Shaping a minibinder against a DUF493 protein

The surface this binder covers is made largely of strands, with loops at its margins and one face of a helix alongside. It offers hydrophobic side chains interspersed with many lysines, and it belongs to our target, a DUF493 domain-containing protein from Campylobacterales.

Here is the target: MCDSNPKQEGKVVNLNDKKLELEYPCNWDYKVIVHKECDIHDIAKCLFGEREHKVTKSKKSKGDKYRSYNVSTLVHNDDDRKEIFEQLKKDENVKMVL

And here is the starting minibinder, 92 residues long: SNSEKKYKKYSEALIKQAKEMLEGEEPEGGDTINVNGIPAPITLSDEMSEEEKKDLAELVKDAIDFIDSMNVPEENKFVLKIILREIIRKLQ

Modelled complex:
């Protein structure tokens, strides 16, 4: 289900004018990198509470300082998806979220 | 190709924004790097040992592969990969 890109003449600097065309509700995966001392399950529990979610380890971690996880949940709309991203980003234990 | 040329211009602007954000500056216009509704993927501490930088860089490289699995348009993936590559450069 792709459409052709709406083309901006000579510049495509402003991506903020285009929204994702996702069919909601849908499962969304966040890639999260945290300090190894952090309990990602505690972070997810605080964020989601009783909301259903899944935490999966990344198998590519070789280092001794950080850990990478996928955090998945059913998202209901753009605002929901973005709010979860922002909450993860604000957590002081999270180095990166994608 | 024409698509490649368009994306190069695009990426120059986003690379500039990513550098400003990684250096703690506020991006012009108040916008974060927002790739069609996907907010920029950054929270970095400002003091890291070389060991910590190497560790994080390896995980960020793995995250580039994760981008391919995302349910987003190819142009979003291209821009996100550029952002992550700039992060890796800063860590090295």
């Amino acid at each position: 289900m792709c459409d052709s890109n709406p083309k901006q003449e000579g510049k495509v600097v402003n991506l903020n004018d285009k929204k994702l065309e996702l069919e909601y509700p849908c499962n969304w995966d966040y890639k999260v990198i945290v300090h190894k001392e952090c309990d990602i399950h505690d972070i997810a529990k605080c964020l989601f509470g009783e909301r259903e979610h899944k935490v999966t380890k990344s198998k590519k971690s070789k280092g001794d300082k950080y850990r990478s996880y996928n955090v998945s949940t059913l998202v209901h709309n753009d605002d929901d998806r973005k709010e979860i991203f922002e909450q993860l980003k604000k957590d002081e234990n999270v180095k990166m979220v994608l | 190709s024409n698509s490649e040329k368009k994306y190069k211009k695009y990426s120059e602007a986003l690379i500039k924004q990513a550098k400003e954000m990684l250096e703690g500056e506020e991006p012009e216009g108040g916008d974060t790097i927002n790739v069609n509704g996907i907010p920029a993927p950054i929270t970095l501490s400002d003091e890291m040992s070389e060991e910590e930088k190497k560790d994080l860089a390896e995980l960020v490289k793995d995250a580039i592969d994760f981008i391919d699995s995302m349910n987003v348009p190819e142009e979003n993936k291209f821009v996100l990969k550029i952002i992550l590559r700039e992060i890796i450069r800063k860590l090295q």

At the start, the binder's second helix lies across the target's sheet, around Lys31, Ile33, Met96 and Leu98. Its first helix and first strand meet the target's stretch from Val12 to Asn16, and its second strand reaches the target's Phe85. Each round makes a substitution in the best design so far and compares the two. All the structures and binding effects we discuss are computed, not measured.

Round 1. We begin with V72M, in the loop after the binder's second helix, where valine rests against the target's Leu20 and Trp28. The predicted call: far worse. Methionine keeps Leu20 but loses Trp28, and the binder's Phe66 parts from the target's Asp29. A compact, branched side chain probably fits this spot better than a long, flexible one, so Val72 stays.

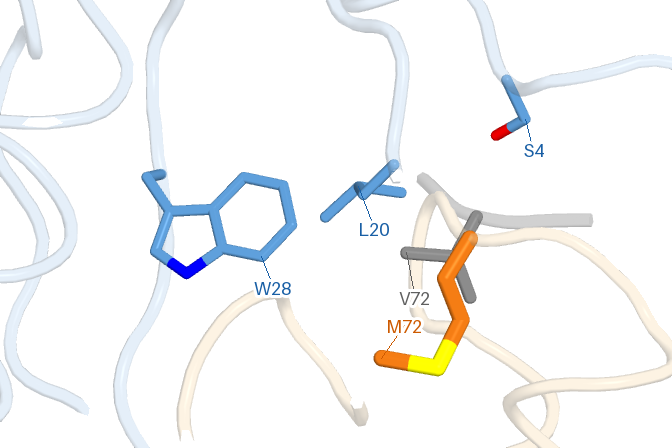
V72M beside the target's Leu20 and Trp28, with the old side chain in gray, the new one in orange and target residues in blue. These views use one predicted model apiece and draw its polar contacts as dashes; the discussion ignores those that don't recur across predictions.

Round 2. In the same loop, M70F replaces a methionine that only grazes the target's Trp28 and Leu98. This variant is predicted to bind far less avidly than the best design so far. The model cannot place it reliably, so we have no new contacts to interpret. A rigid ring may be hard to accommodate here, but that is conjecture.

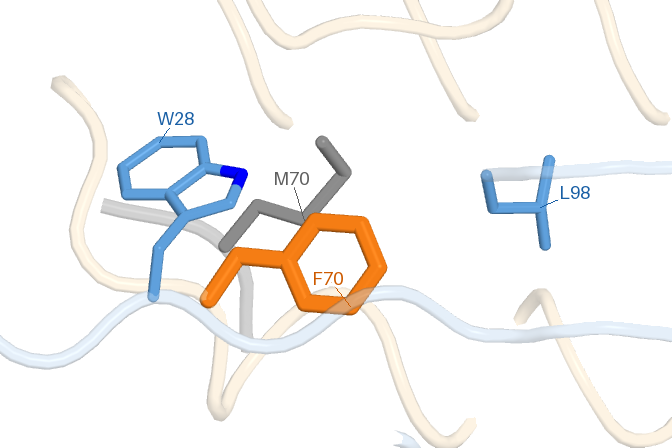
M70F with the target's Trp28 and Leu98.

Round 3. D31Y takes us to the binder's first strand, where aspartate makes no consistent contact with the target. For this variant, predicted binding improves. Tyrosine lies against the target's Lys11 and Val13, and contacts shift nearby: the binder's Leu14 and Gln17 pick up the target's Leu15, while the binder's Val35 lets it go. The ring plausibly gives the valine and the lysine's carbon chain a broad surface that aspartate lacks. We carry Tyr31 forward.

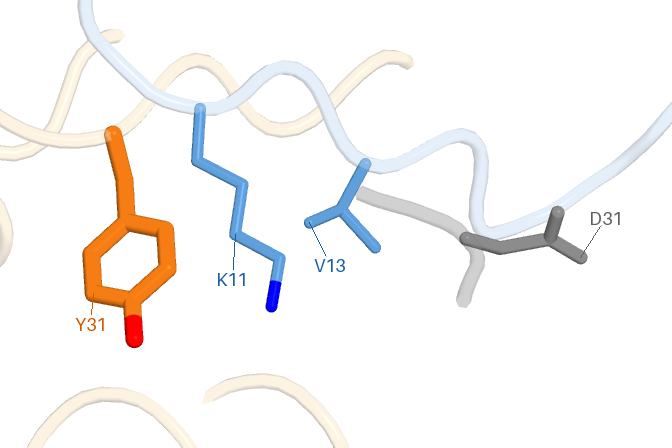
D31Y near the target's Lys11 and Val13, with the old binder laid onto the new pose.

Round 4. L80M changes a leucine in the binder's third helix that just brushes the target's Leu98. The computed call: no difference. Methionine makes the same light contact, although the binder's Ile67 loses its own with Leu98. Either hydrophobic side chain seems adequate, and we keep the leucine.

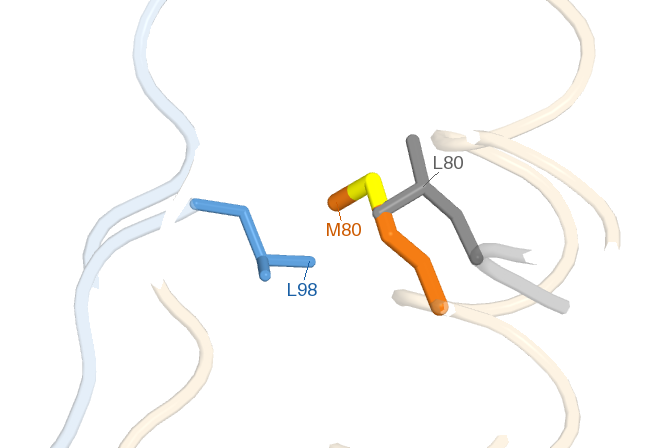
L80M beside the target's Leu98.

Round 5. F66E puts an acid on the binder's second helix, where phenylalanine lies against the target's Asp29 and Lys31. The variant is expected to bind less avidly than the best design so far. Glutamate forms a salt bridge with Lys31, but the Asp29 contact goes, as does that between the binder's Ile67 and the target's Leu98. In this design, the new charge pair apparently does not repay the lost packing.

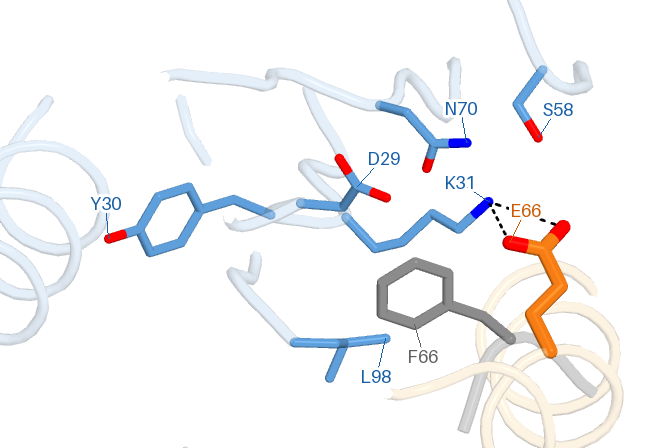
F66E among the target's Asp29, Lys31 and Leu98.

Round 6. L56V shortens a second-helix leucine that nestles against the target's Ile33, Tyr66 and Lys95. Here modelled binding deteriorates sharply. Valine reaches only Tyr66, and the binder's neighbouring Asp55 loses a hydrogen bond to the backbone of the target's Asp64. Both side chains are hydrophobic, so the likely issue is reach, perhaps compounded by valine's poorer fit in a helix.

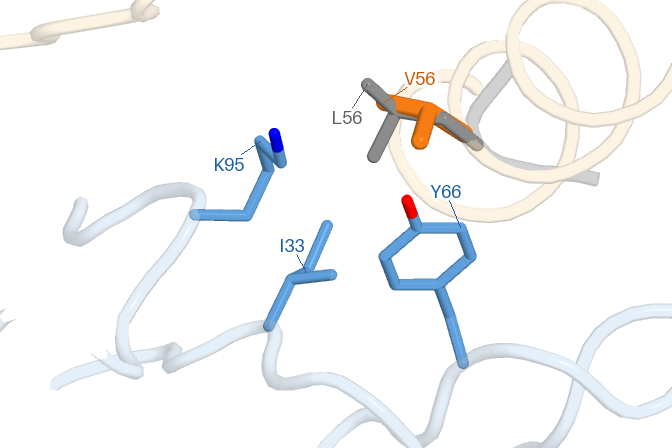
L56V with the target's Ile33, Tyr66 and Lys95.

Round 7. P41S sits in the binder's second strand, where proline touches the target's Met96, Val97 and Leu98. The predicted call: better. Serine contacts the target's Phe85 and Lys89, and its backbone hydrogen-bonds to that of Val97. The binder's Thr43 likewise pairs with the backbone of the target's Lys95. Proline has no amide hydrogen to donate, so removing it probably lets the strands pair. We carry Ser41 forward with Tyr31.

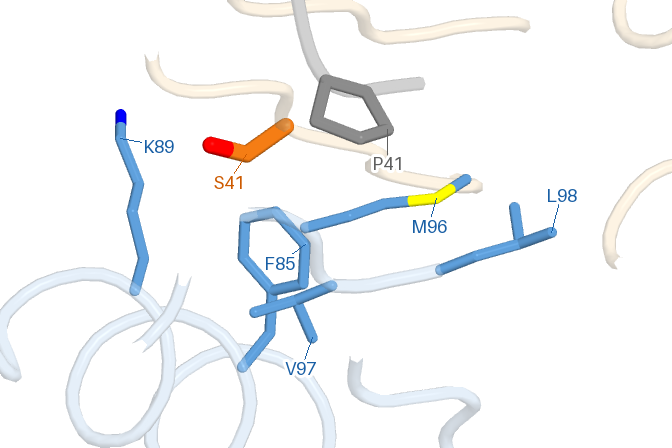
P41S among the target's Phe85, Lys89, Met96, Val97 and Leu98.

Round 8. E58D trims a second-helix glutamate that touches the target's Lys62 and hydrogen-bonds to its backbone. The variant is predicted to bind about as well as the best design so far. Aspartate preserves both interactions, which suggests that either length of acid can reach this loop. We keep Glu58.

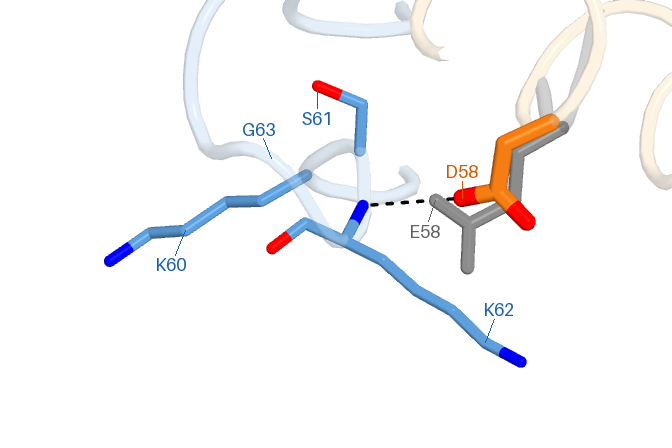
E58D beside the target's Lys60 to Gly63.

Round 9. D62G removes a second-helix side chain that forms a salt bridge with the target's Lys59. For this variant, computed binding persists essentially unchanged. Glycine leaves only a trace of contact with the lysine, while the binder's Ile38 gains the target's Leu20. The bridge may be worth little, as is common where water competes for charges. Asp62 stays.

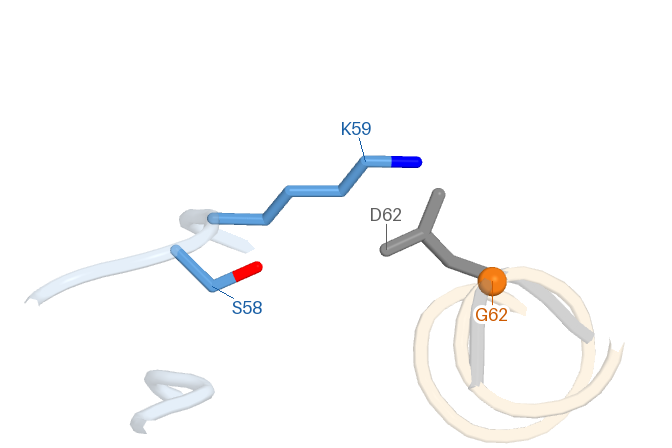
D62G with the target's Ser58 and Lys59.

Round 10. F66D returns to the binder's Phe66, which now touches the target's Asp29, Lys31 and Leu98. The modelled call: no difference. Aspartate keeps only Lys31, lying against it and forming a salt bridge. Glutamate also makes that bridge yet fares worse, so charge alone explains neither result. Side-chain length could matter, or the arrival of Ser41, and we cannot separate the two. We retain Phe66.

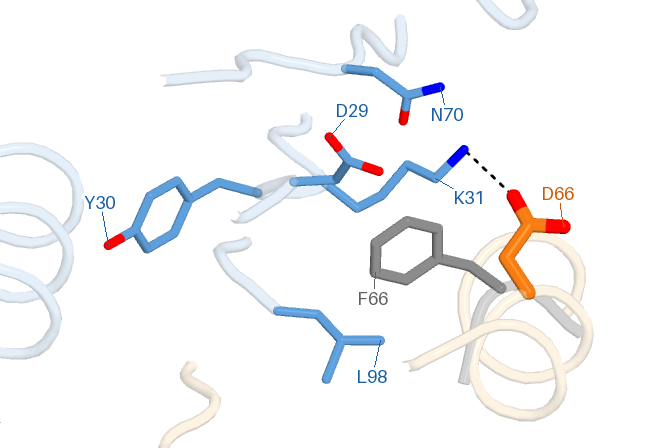
F66D among the target's Asp29, Lys31 and Leu98.

Round 11. I83V shortens an isoleucine in the binder's third helix that skims the target's Val13 and Leu15. We expect this variant to bind about as well as the best design so far. Valine keeps both faint contacts, so the extra methyl group probably adds little at the interface. With no gain, Ile83 remains.

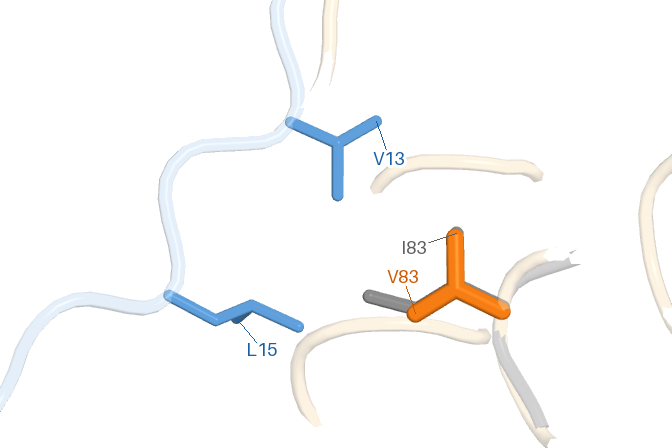
I83V near the target's Val13 and Leu15.

Round 12. L80M comes up again, now with Ser41 present and the binder's leucine resting more fully on the target's Leu98. Predicted binding holds steady. Methionine maintains that contact, and the binder's Leu84 picks up the target's Met96. The position seems to accept either side chain in both settings, and Leu80 stays.

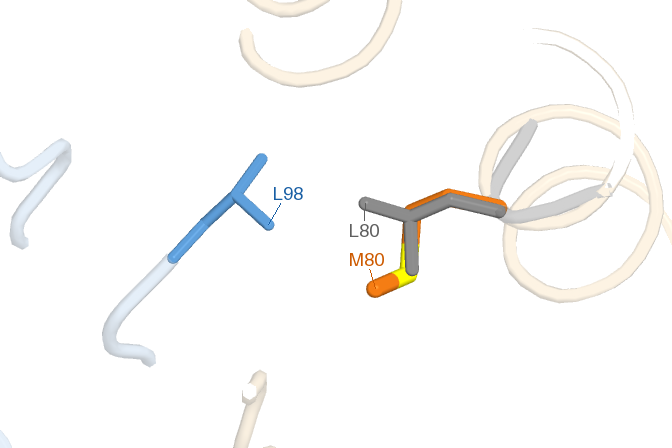
L80M with the target's Leu98.

Round 13. E51D shortens a glutamate early in the binder's second helix that leans on the target's Lys65. The computed call: no difference. Aspartate has no lasting contact with the target, suggesting that this peripheral interaction is dispensable. We keep Glu51.

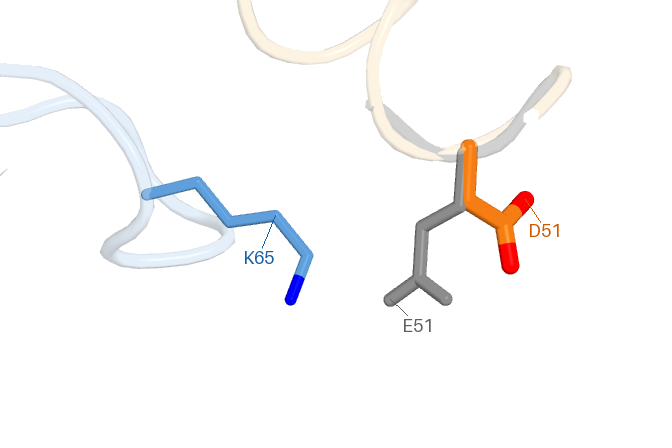
E51D beside the target's Lys65.

Round 14. L14V alters the binder's first helix, where leucine only just reaches the target's Leu15. The variant is predicted to bind about as avidly as the best design so far. Valine falls out of steady contact, and contacts elsewhere are both gained and lost. So light a touch probably contributes little, and the substitution is not kept.

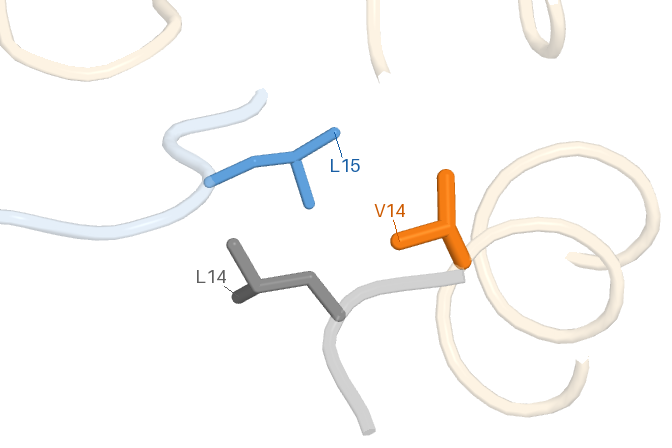
L14V near the target's Leu15.

Round 15. M21R puts a charge on the binder's first helix, where methionine touches the target's Val13 and Leu15 and its backbone hydrogen-bonds to the target's Lys11. Modelled binding stays much the same. Arginine loses Leu15 but keeps the other interactions, presumably because its carbon chain partly stands in for methionine and the hydrogen bond needs only the backbone. Met21 remains.

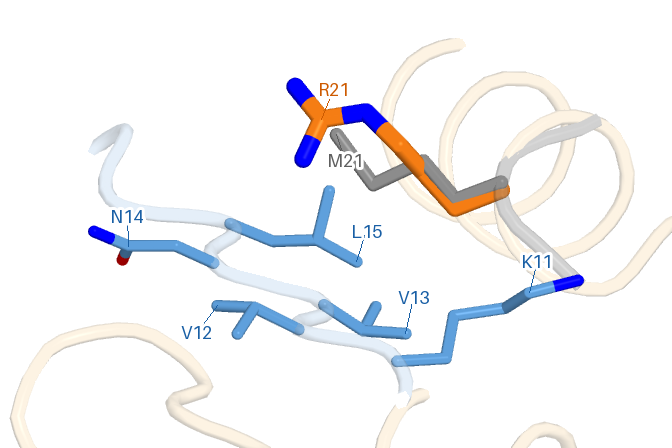
M21R along the target's Lys11 to Leu15.

Round 16. T32L changes a first-strand threonine that pairs, backbone to backbone, with the target's Lys11 and Val13, and also hydrogen-bonds to the target's Lys89. The predicted call: no difference. Leucine keeps the Lys11 pairing, loses the other bonds and settles against the target's Phe85. This looks like an even trade of polar contacts for hydrophobic ones, and we keep Thr32.

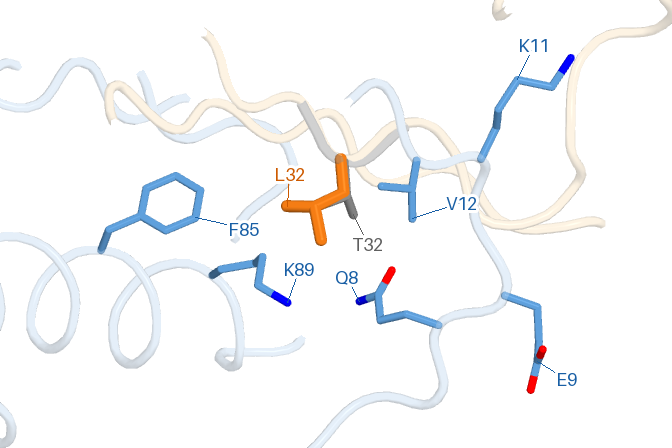
T32L with the target's Lys11, Val12, Phe85 and Lys89.

Round 17. G29L adds a side chain to the loop before the binder's first strand, where glycine makes glancing contact with the target's Gly10. The variant is expected to bind about as well as the best design so far. Leucine reaches the target's Lys7 and Gln8, but these polar residues near the chain's end may offer it little shelter from water. Gly29 stays.

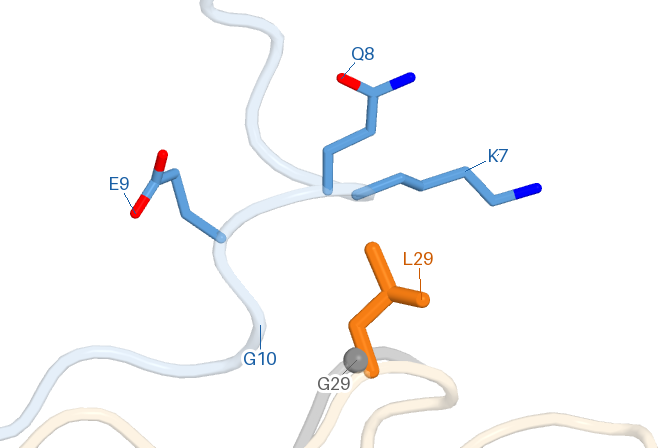
G29L beside the target's Lys7, Gln8, Glu9 and Gly10.

The best design overall is therefore D31Y+P41S. It is predicted to bind far better than the start, and its interface is modelled with confidence.

Here is its sequence: SNSEKKYKKYSEALIKQAKEMLEGEEPEGGYTINVNGIPASITLSDEMSEEEKKDLAELVKDAIDFIDSMNVPEENKFVLKIILREIIRKLQ

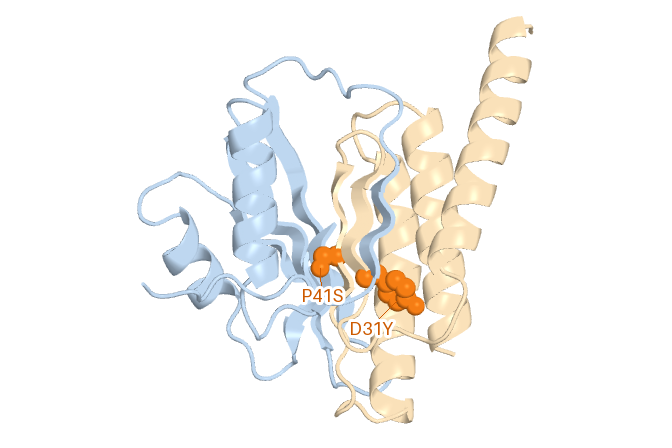
The whole final complex, with the target in pale blue, the binder in pale orange and the side chains of D31Y+P41S as orange spheres.

So what does this target want from a binder? First, the predictions favor strands that pair with its backbone. The binder's Gly30, Thr32, Asn34 and Asn36 run along the target's Lys11 to Leu15, while the binder's Ser41 and Thr43 pair with the target's Val97 and Lys95. Binder position 41 seems to need a free backbone amide, although serine is the only replacement tried. At binder position 31, an aromatic ring against the target's Lys11 is favored over a short acid.

Second, they favor hydrophobic side chains of a particular shape. The binder's Leu56 has the length to span the target's Ile33, Tyr66 and Lys95, and the binder's compact Val72 and flexible Met70 sit by the target's Trp28. The binder's Asp55 and Leu59 also make broad contact around the target's Ser61 and Tyr66, though no round tests them. At binder position 66, phenylalanine is matched by aspartate but not bettered.

The predictions argue against proline at binder position 41, valine at 56, glutamate at 66, phenylalanine at 70 and methionine at 72. They are largely indifferent to the substitutions tried at the binder's acids 51, 58 and 62, despite the lysines facing them, and to trimming side chains that hardly reach the target. What they favor most is paired strands supported by closely fitted hydrophobic packing.